# Reshaping a minibinder against RNase P component 2

A tryptophan juts from a helix of RNase P component 2, an archaeal subunit of the enzyme that trims precursor tRNAs. Around it lies the site addressed by this 80-residue minibinder. All structures and binding changes here were predicted by computer, with nothing measured at the bench.

Target sequence: MGVKEFRHRYIVFEIDAPRAIERWELIKEFQRRASQMGLDQSDEIRPWLTAFQTNRGILRCSHCDKDKAIELLTSISEVGDDRVKISISTITTSGTIRKAKESL

Starting binder: MTKAEAHRIMDKYFNRAADAELRVEIAEEESPGVSEEEYRRLKAELKGHIREGLRFMNENEKELSDVFIREFENFAKKHL

Co-folded model of the target and the binder:
């Protein structure tokens, strides 16, 4: 038993797309890429979409994986069965969910 | 039921559960924190939404993509 060792980072991101993007469309692409990048080794530390609304969201990750999580997000360029083209960019990162939520 | 309709409905369940998880995460990080009773209520609400989603998913498995099913199941395992 130890003290809580894991620290999280919350990446606030925005999607530029010709239509509203649904969570499941993004999660499908996100899961595929996380596996490709080795970011899915543990459900506890793998990047996780903790909030999503109106083409903005918050991705939670381990503080150690922040740069890789940003790379994962920004690498997604198409989603959905209609293969709509999108562009994801980060707005800010935060050490607390409260501060990240303020940027939604 | 069509695949598109099933995904739209499942997306609603997933969003409800994810929103409940966000409320739990905020409660865990708040200072001062919520009461033990309120924390248990938030966790129970989360589990309720997850169970509702699992029921729909299991009843409509043929209409849902394997990736989406796996993602919701992984989410559920974290909390159930």
């Amino acid at each position: 038993m130890g003290v809580k060792e894991f620290r999280h980072r919350y990446i606030v991101f925005e999607i530029d797309a010709p239509r509203a993007i649904e969570r499941w469309e993004l999660i499908k692409e996100f899961q595929r890429r996380a596996s490709q990048m080795g970011l899915d080794q543990s459900d506890e530390i793998r990047p996780w979409l903790t909030a999503f609304q109106t083409n903005r969201g918050i991705l939670r990750c381990s503080h150690c994986d922040k740069d890789k999580a940003i790379e994962l997000l920004t690498s997604i360029s198409e989603v959905g069965d209609d293969r709509v083209k999108i562009s994801i960019s980060t707005i800010t990162t935060s050490g607390t969910i409260r501060k990240a939520k303020e940027s939604l | 039921m069509t695949k598109a309709e099933a995904h739209r409905i499942m997306d609603k369940y997933f969003n409800r559960a994810a929103d409940a998880e966000l409320r739990v995460e905020i409660a865990e990080e708040e200072s001062p924190g919520v009461s033990e009773e309120e924390y248990r209520r938030l966790k129970a609400e989360l589990k309720g939404h997850i169970r509702e989603g699992l029921r729909f998913m299991n009843e409509n498995e043929k209409e849902l993509s394997d990736v989406f099913i796996r993602e919701f199941e992984n989410f559920a395992k974290k909390h159930l």

That tryptophan is the target's W24, which shares a helical stretch with R23, I27, K28 and Q31. Nearby strands present Y10, W48 and R60, and I97, R98 and K101 sit on another helix. The binder approached with helices 1 and 3. Each variant was built on the current lead, the best design up to that point, and compared with it.

## 1. Lysine at position 71

The first swap was E to K at position 71, in binder helix 3. The glutamate had rested against the target's I27 and Q31 and formed a salt bridge with R46.

Computed binding went down, and the starting design stayed in front. The variant had no reliable pose, but a positive charge beside an arginine is a likely source of repulsion.

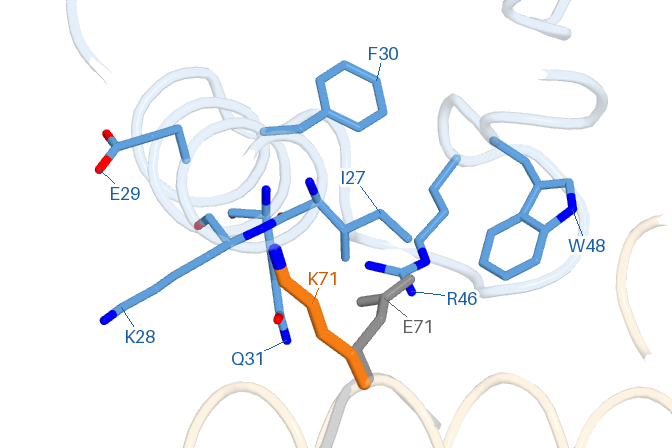
E to K at position 71, overlaid on the earlier pose near target I27, Q31 and R46, with the old side chain gray, the new one orange and target residues blue. Each close-up shows one of several predicted models, with close polar atoms joined by dashes; the text goes by what most predictions agree on, which may be fewer bonds.

## 2. Methionine at position 68

Also in helix 3, F to M at position 68 replaced a ring that lay against the target's W24.

The modelled interface held level, so the current lead remained. Methionine still touched W24, although the binder's F14 lost touch with target I27. A flexible hydrophobic chain apparently served about as well as a ring.

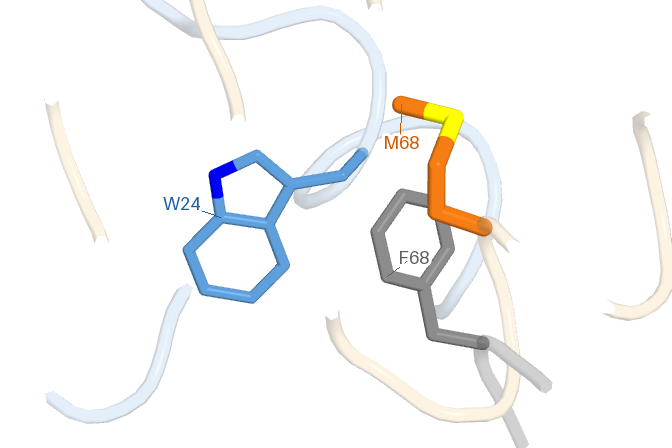
F to M at position 68, beside target W24.

## 3. Aspartate at position 71

E to D at position 71 shortened the acid that met the target's I27, Q31 and R46.

Computed binding fell, and the swap was dropped. No dependable pose emerged. Since aspartate keeps the charge but is one carbon shorter, reach probably matters here too.

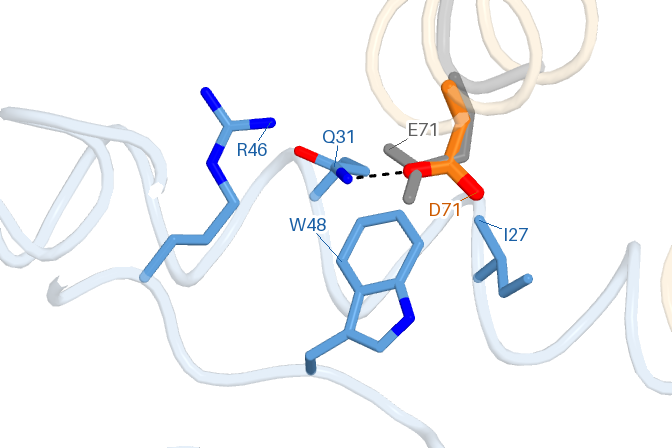
E to D at position 71, with target I27, Q31, R46 and W48.

## 4. Positions 11, 30 and 71

This variant combined D to Y at position 11, E to R at position 30 and E to D at position 71. In helix 1, D11 had touched the target's W24 and hydrogen-bonded to its backbone, close to the like-charged E22. The binder's loop residue E30 had paired with target R98, and its E71 with R46.

The modelled interface deteriorated, and none of the swaps was kept. The binder could not be placed with confidence. Aspartate at 71 had already hurt on its own, so the cost of the other two is unknown.

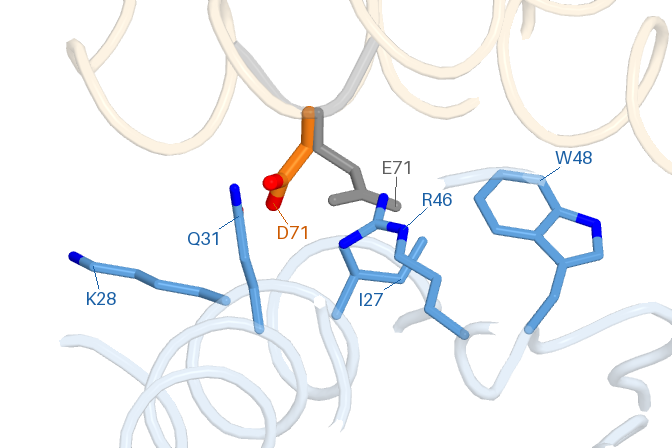
E to D at position 71, overlaid on the earlier pose near target I27, Q31 and R46.

## 5. Tryptophan at position 15

N to W at position 15, in helix 1, replaced a hydrogen-bond partner of the target's R23.

Computed binding went down, leaving the current lead in place. The pose was uncertain, though a bulky indole may simply not fit where a small amide had sat.

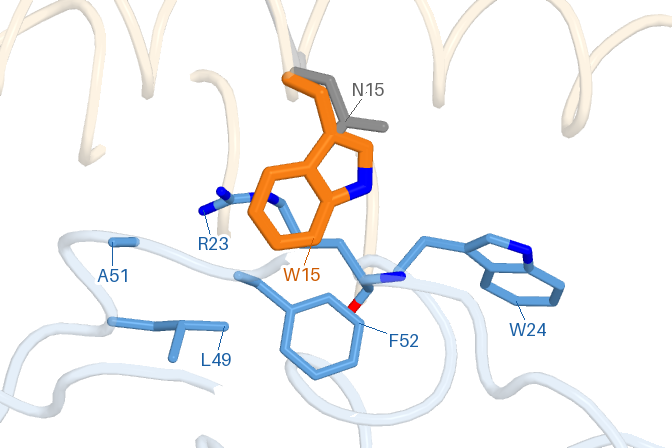
N to W at position 15, overlaid on the earlier pose near target R23, W24 and L49.

## 6. Tyrosine at position 29

The swap was E to Y at position 29, late in helix 1. The glutamate had leaned on the target's T96 and I97 and hydrogen-bonded to the I97 backbone.

Computed binding was essentially unchanged, and the swap was not adopted. Tyrosine found no lasting partner. However, the binder's E25 gained contact with target I97, its E30 with T96, and its D11 formed a salt bridge with R23, which may have offset the loss.

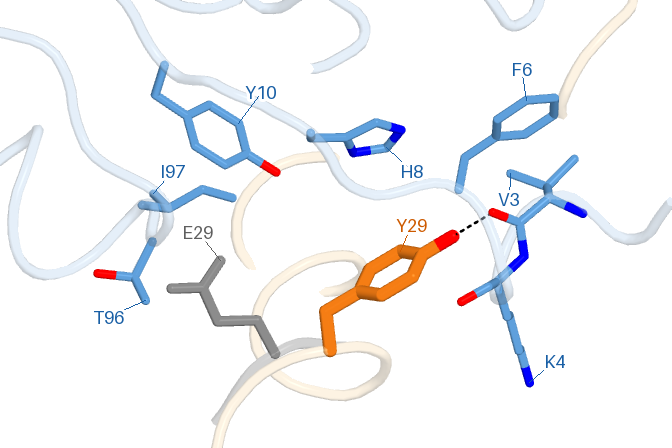
E to Y at position 29, with target H8, Y10, T96 and I97.

## 7. Positions 65 and 74

S to D at position 65 came with N to F at position 74. The loop serine had made no consistent target contact, and the helix 3 asparagine had only grazed the target's D43 and R46.

The modelled interface improved, and this variant became the current lead. The new aspartate formed a salt bridge with target K28, while the phenylalanine settled against D43, R46 and W48. Both put an underused position to work, so either could account for the gain.

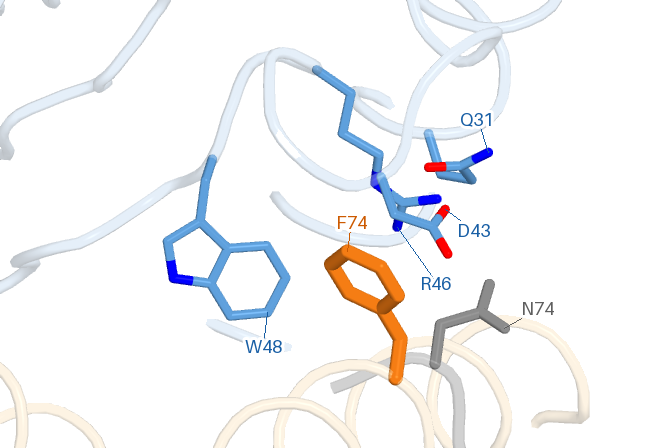
N to F at position 74, with target Q31, D43, R46 and W48.

## 8. Positions 10, 22 and 26

Helix 1 took three swaps: M to K at position 10, L to V at position 22 and I to L at position 26. The methionine had no regular partner, L22 had touched the target's I97 and K101, and I26 had touched K101.

Computed binding went up, and all three were carried forward. Valine kept the old contacts, leucine reached target I97 and R98, and lysine sat near the like-charged R23. Elsewhere, the binder's E71 gained a salt bridge with R23, while its N15 lost the hydrogen bond to that residue. A better fit around I97 is plausible, but no swap was tested alone.

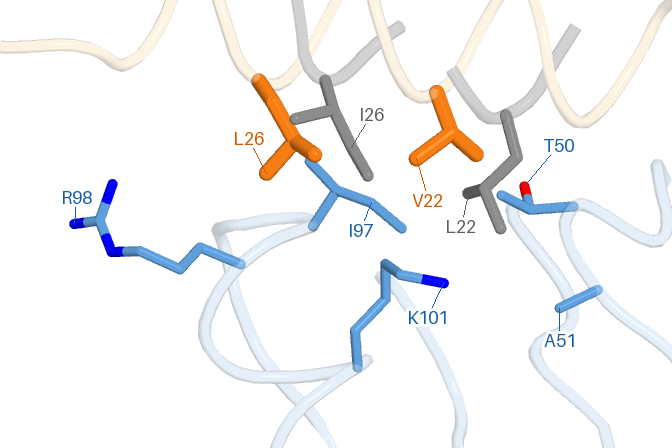
L to V at position 22 and I to L at position 26, near target I97, R98 and K101.

## 9. Positions 21, 26 and 29

Next came E to Q at position 21, L to F at position 26 and E to A at position 29. E21 had formed a salt bridge with the target's R60, and L26 had lain against I97 and R98. E29 had hydrogen-bonded to the backbone of both and paired with the R98 side chain.

The modelled interface deteriorated sharply, and the variant was discarded. It had no trustworthy pose. Removing acids from an arginine-rich surface could be responsible, as could crowding by the new ring.

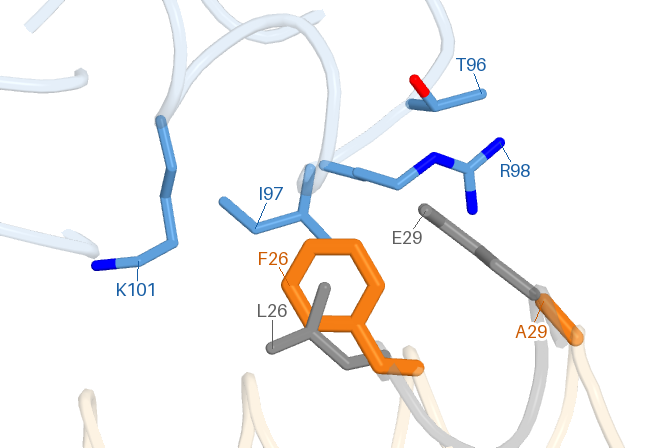
E to A at position 29 and L to F at position 26, overlaid on the earlier pose near target T96, I97, R98 and K101.

## 10. Positions 11, 26 and 74

This variant carried D to N at position 11, L to E at position 26 and F to R at position 74. D11 had touched the target's R23 and bonded to the W24 backbone, L26 had met I97 and R98, and F74 had covered D43 and R46.

Computed binding dropped, so the current lead stood. Asparagine merely brushed target E22 and W24, glutamate formed a salt bridge with K101, and arginine landed near the positive R46. That repulsion and the lost backbone bond are both plausible causes.

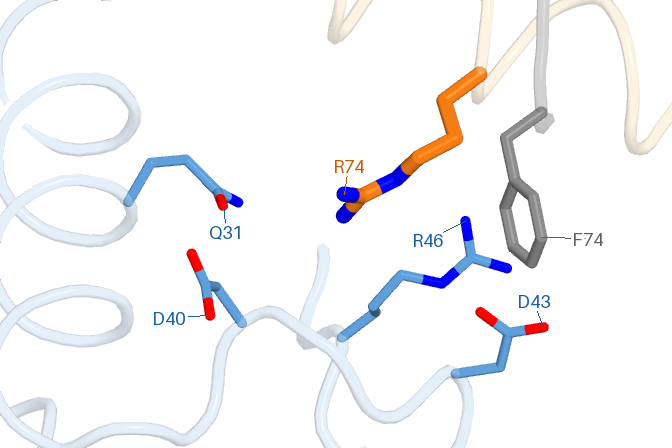
F to R at position 74, with target Q31, D40, D43 and R46.

## 11. Serine at position 67

V to S at position 67 changed a helix 3 residue that had rested against the target's Q31.

Computed binding rose, making this the current lead. Serine hydrogen-bonded to Q31, with a backbone hydrogen bond joining the pair as well. A small hydroxyl group probably suits the glutamine's amide better than valine's methyl groups did.

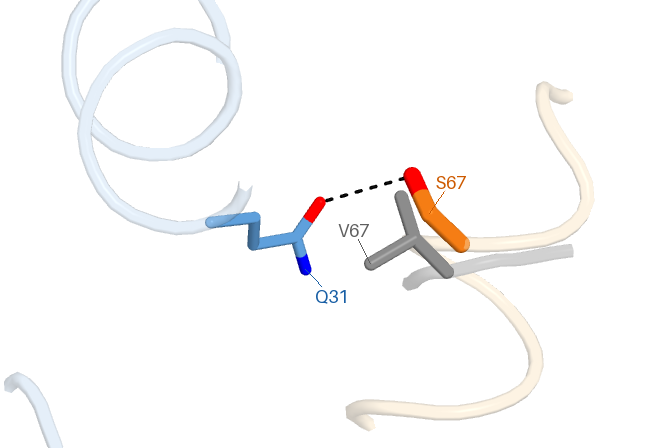
V to S at position 67, beside target Q31.

## 12. Leucine at position 75

F to L at position 75, in helix 3, replaced a ring lying against the target's W48.

The modelled interface deteriorated badly, and phenylalanine stayed. Leucine still touched W48, and the binder's K77 even gained a salt bridge with target D43. The contacts alone do not explain the loss, though a broad, flat ring may cover tryptophan better than a branched chain.

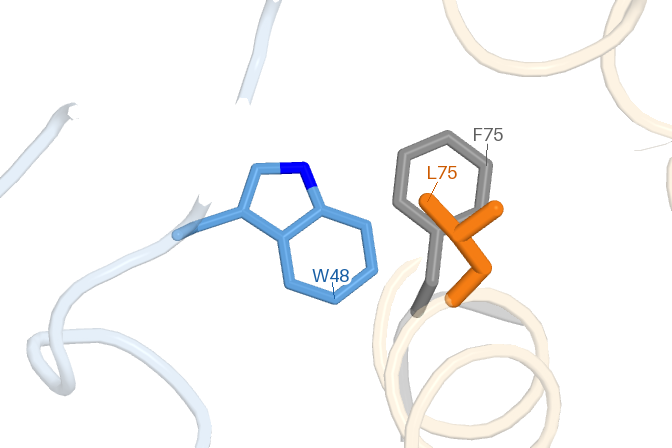
F to L at position 75, beside target W48.

## 13. Positions 14 and 29

F to H at position 14 was paired with E to R at position 29. In helix 1, F14 had lain against the target's R23 and W48, while E29 had bonded to the backbone of I97 and R98.

Computed binding went down steeply, and both swaps were left behind. No convincing pose was found. Histidine offers less hydrophobic surface, and arginine is poorly suited to approaching target R98, but their effects cannot be separated.

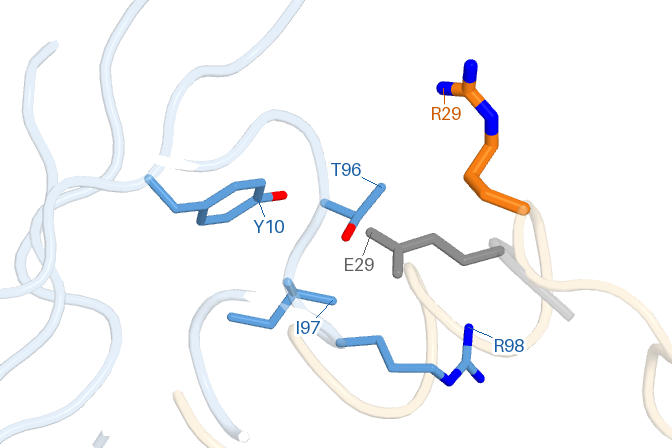
E to R at position 29, overlaid on the earlier pose near target Y10, T96, I97 and R98.

## 14. Positions 10 and 26

The swaps were K to F at position 10 and L to E at position 26. The lysine had sat near the target's R23, and the leucine against I97 and R98.

The modelled interface came out about even, and the current lead was retained. Phenylalanine made no stable contact, and glutamate traded leucine's packing for a salt bridge with target K101. The binder's N15 regained its bond to R23, while its D11 lost the bond to the W24 backbone. Gains and losses may have cancelled, and glutamate at 26 seems an unlikely sole cause of the drop in variant 10.

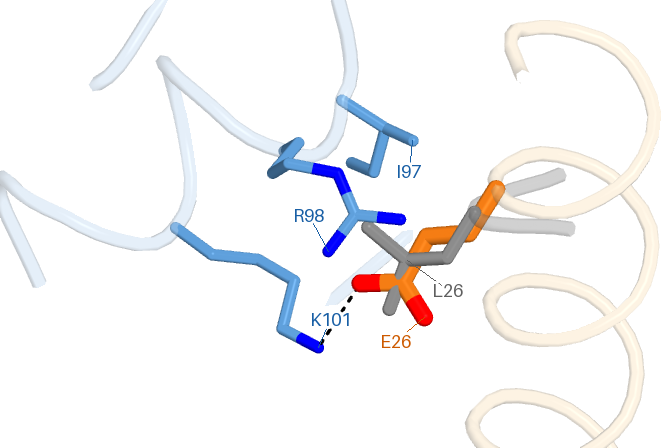
L to E at position 26, with target I97, R98 and K101.

## 15. Positions 10 and 67

K to Y at position 10 accompanied S to D at position 67. The lysine had neighboured the target's R23, and the serine had hydrogen-bonded to Q31.

Computed binding declined, and neither swap was kept. The tyrosine hardly reached R23, and the aspartate touched Q31 without hydrogen-bonding to it. Losing those bonds is the likelier cause, though it was not isolated.

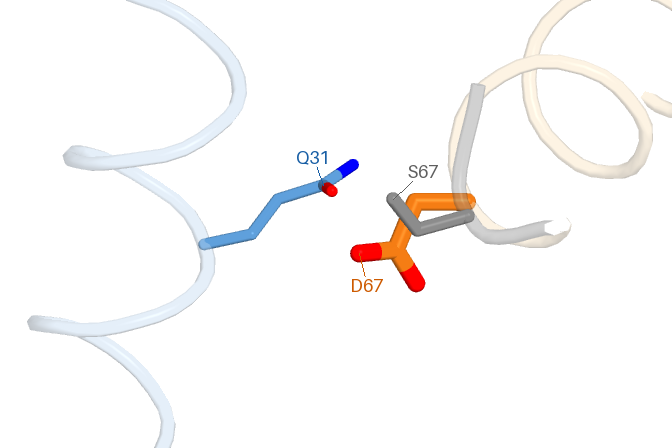
S to D at position 67, beside target Q31.

## 16. Tyrosine at position 75

F to Y at position 75 added a hydroxyl group to the ring facing the target's W48.

The modelled interface improved, and the variant took over as the current lead. Tyrosine stayed against W48. The binder's A18 gained contact with target T50 and its E25 with Y10 and I97, while its K78 no longer sat near the like-charged R60. The hydroxyl had no evident partner, so the benefit may have come from a subtle reseating of the binder.

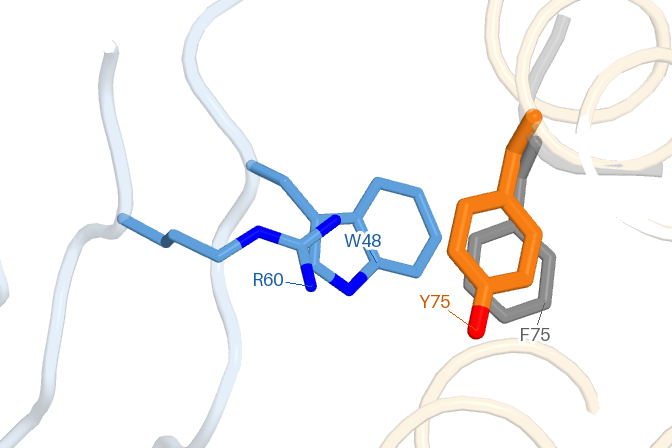
F to Y at position 75, with target W48 and R60.

## 17. Alanine at position 71

E to A at position 71 removed a side chain that by now formed a salt bridge with the target's R23 and a hydrogen bond with Q31.

Computed binding fell a long way, and glutamate was retained. Alanine scarcely touched Q31. The binder's S67 also lost a hydrogen bond to Q31, and its F74 lost contact with target R46. Together with the lysine and aspartate results, this suggests that the position needs both length and negative charge.

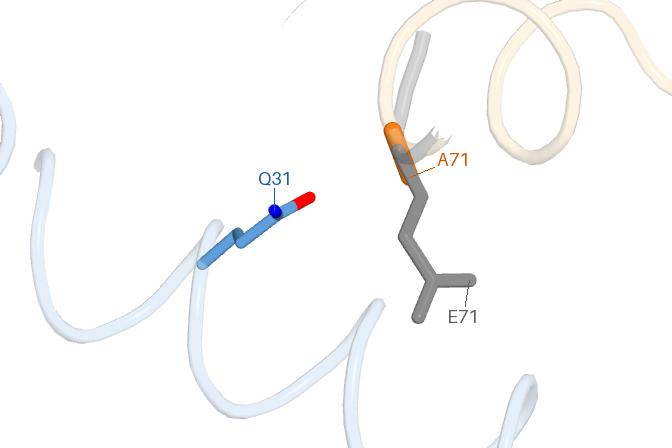
E to A at position 71 beside target Q31, with the old binder overlaid on the new pose.

## 18. Positions 25, 29 and 30

This variant joined E to A at position 25, E to R at position 29 and E to D at position 30. E25 had hydrogen-bonded to the target's Y10 and paired with R60, E29 had bonded to the backbone of I97 and R98, and E30 had paired with R98.

The modelled interface deteriorated severely, and the current lead stood. The pose was unreliable. Removing, reversing and shortening neighbouring acids probably spoiled the match to this positive patch, though no single swap can be blamed.

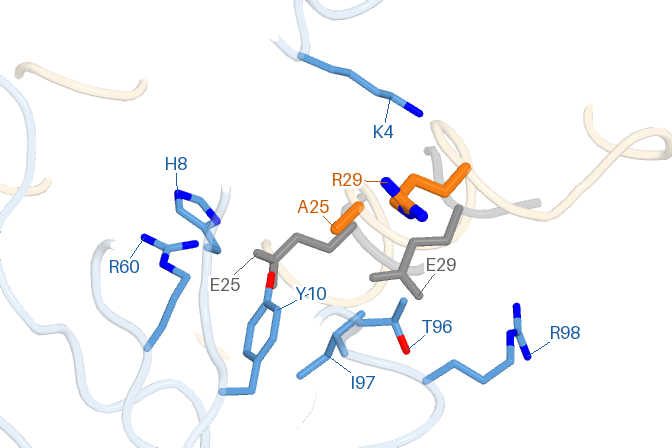
E to A at position 25 and E to R at position 29, overlaid on the earlier pose near target Y10, R60, I97 and R98.

## The resulting design

The best design overall was variant 16, with a confidently modelled interface and computed binding far above that of the start. It carried K10, V22, L26, D65, S67, F74 and Y75 as its changes, although D65 no longer showed its salt bridge with target K28.

Final binder: MTKAEAHRIKDKYFNRAADAEVRVELAEEESPGVSEEEYRRLKAELKGHIREGLRFMNENEKELDDSFIREFEFYAKKHL

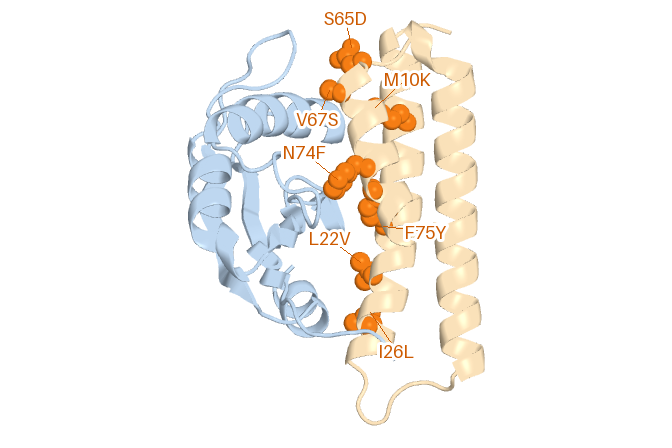
The whole final complex, with the target pale blue, the binder pale orange and side chains that differ from the start as orange spheres.

## What this target wants

The single swaps gave the clearest lessons, all in binder helix 3. The predictions favor glutamate at 71, long enough to reach the target's R23 and Q31, and serine at 67 to hydrogen-bond with Q31. They favor an aromatic ring at 75 against target W48, with tyrosine ahead of phenylalanine. At 68, either phenylalanine or methionine served against target W24.

Evidence from combined swaps is less certain. It favors keeping the binder's F14 against target R23 and W48, F74 against D43 and R46, and V22 and L26 around I97. It also supports keeping the binder's acids at 21, 25, 29 and 30 opposite the target's R60 and R98, although tyrosine at 29 was tolerated.

The predictions argue against shortening or reversing the acid at 71, leucine at 75 and tryptophan at 15. They also discourage stripping several acids from the end of helix 1 at once, or placing positive side chains opposite the target's R46 and R98.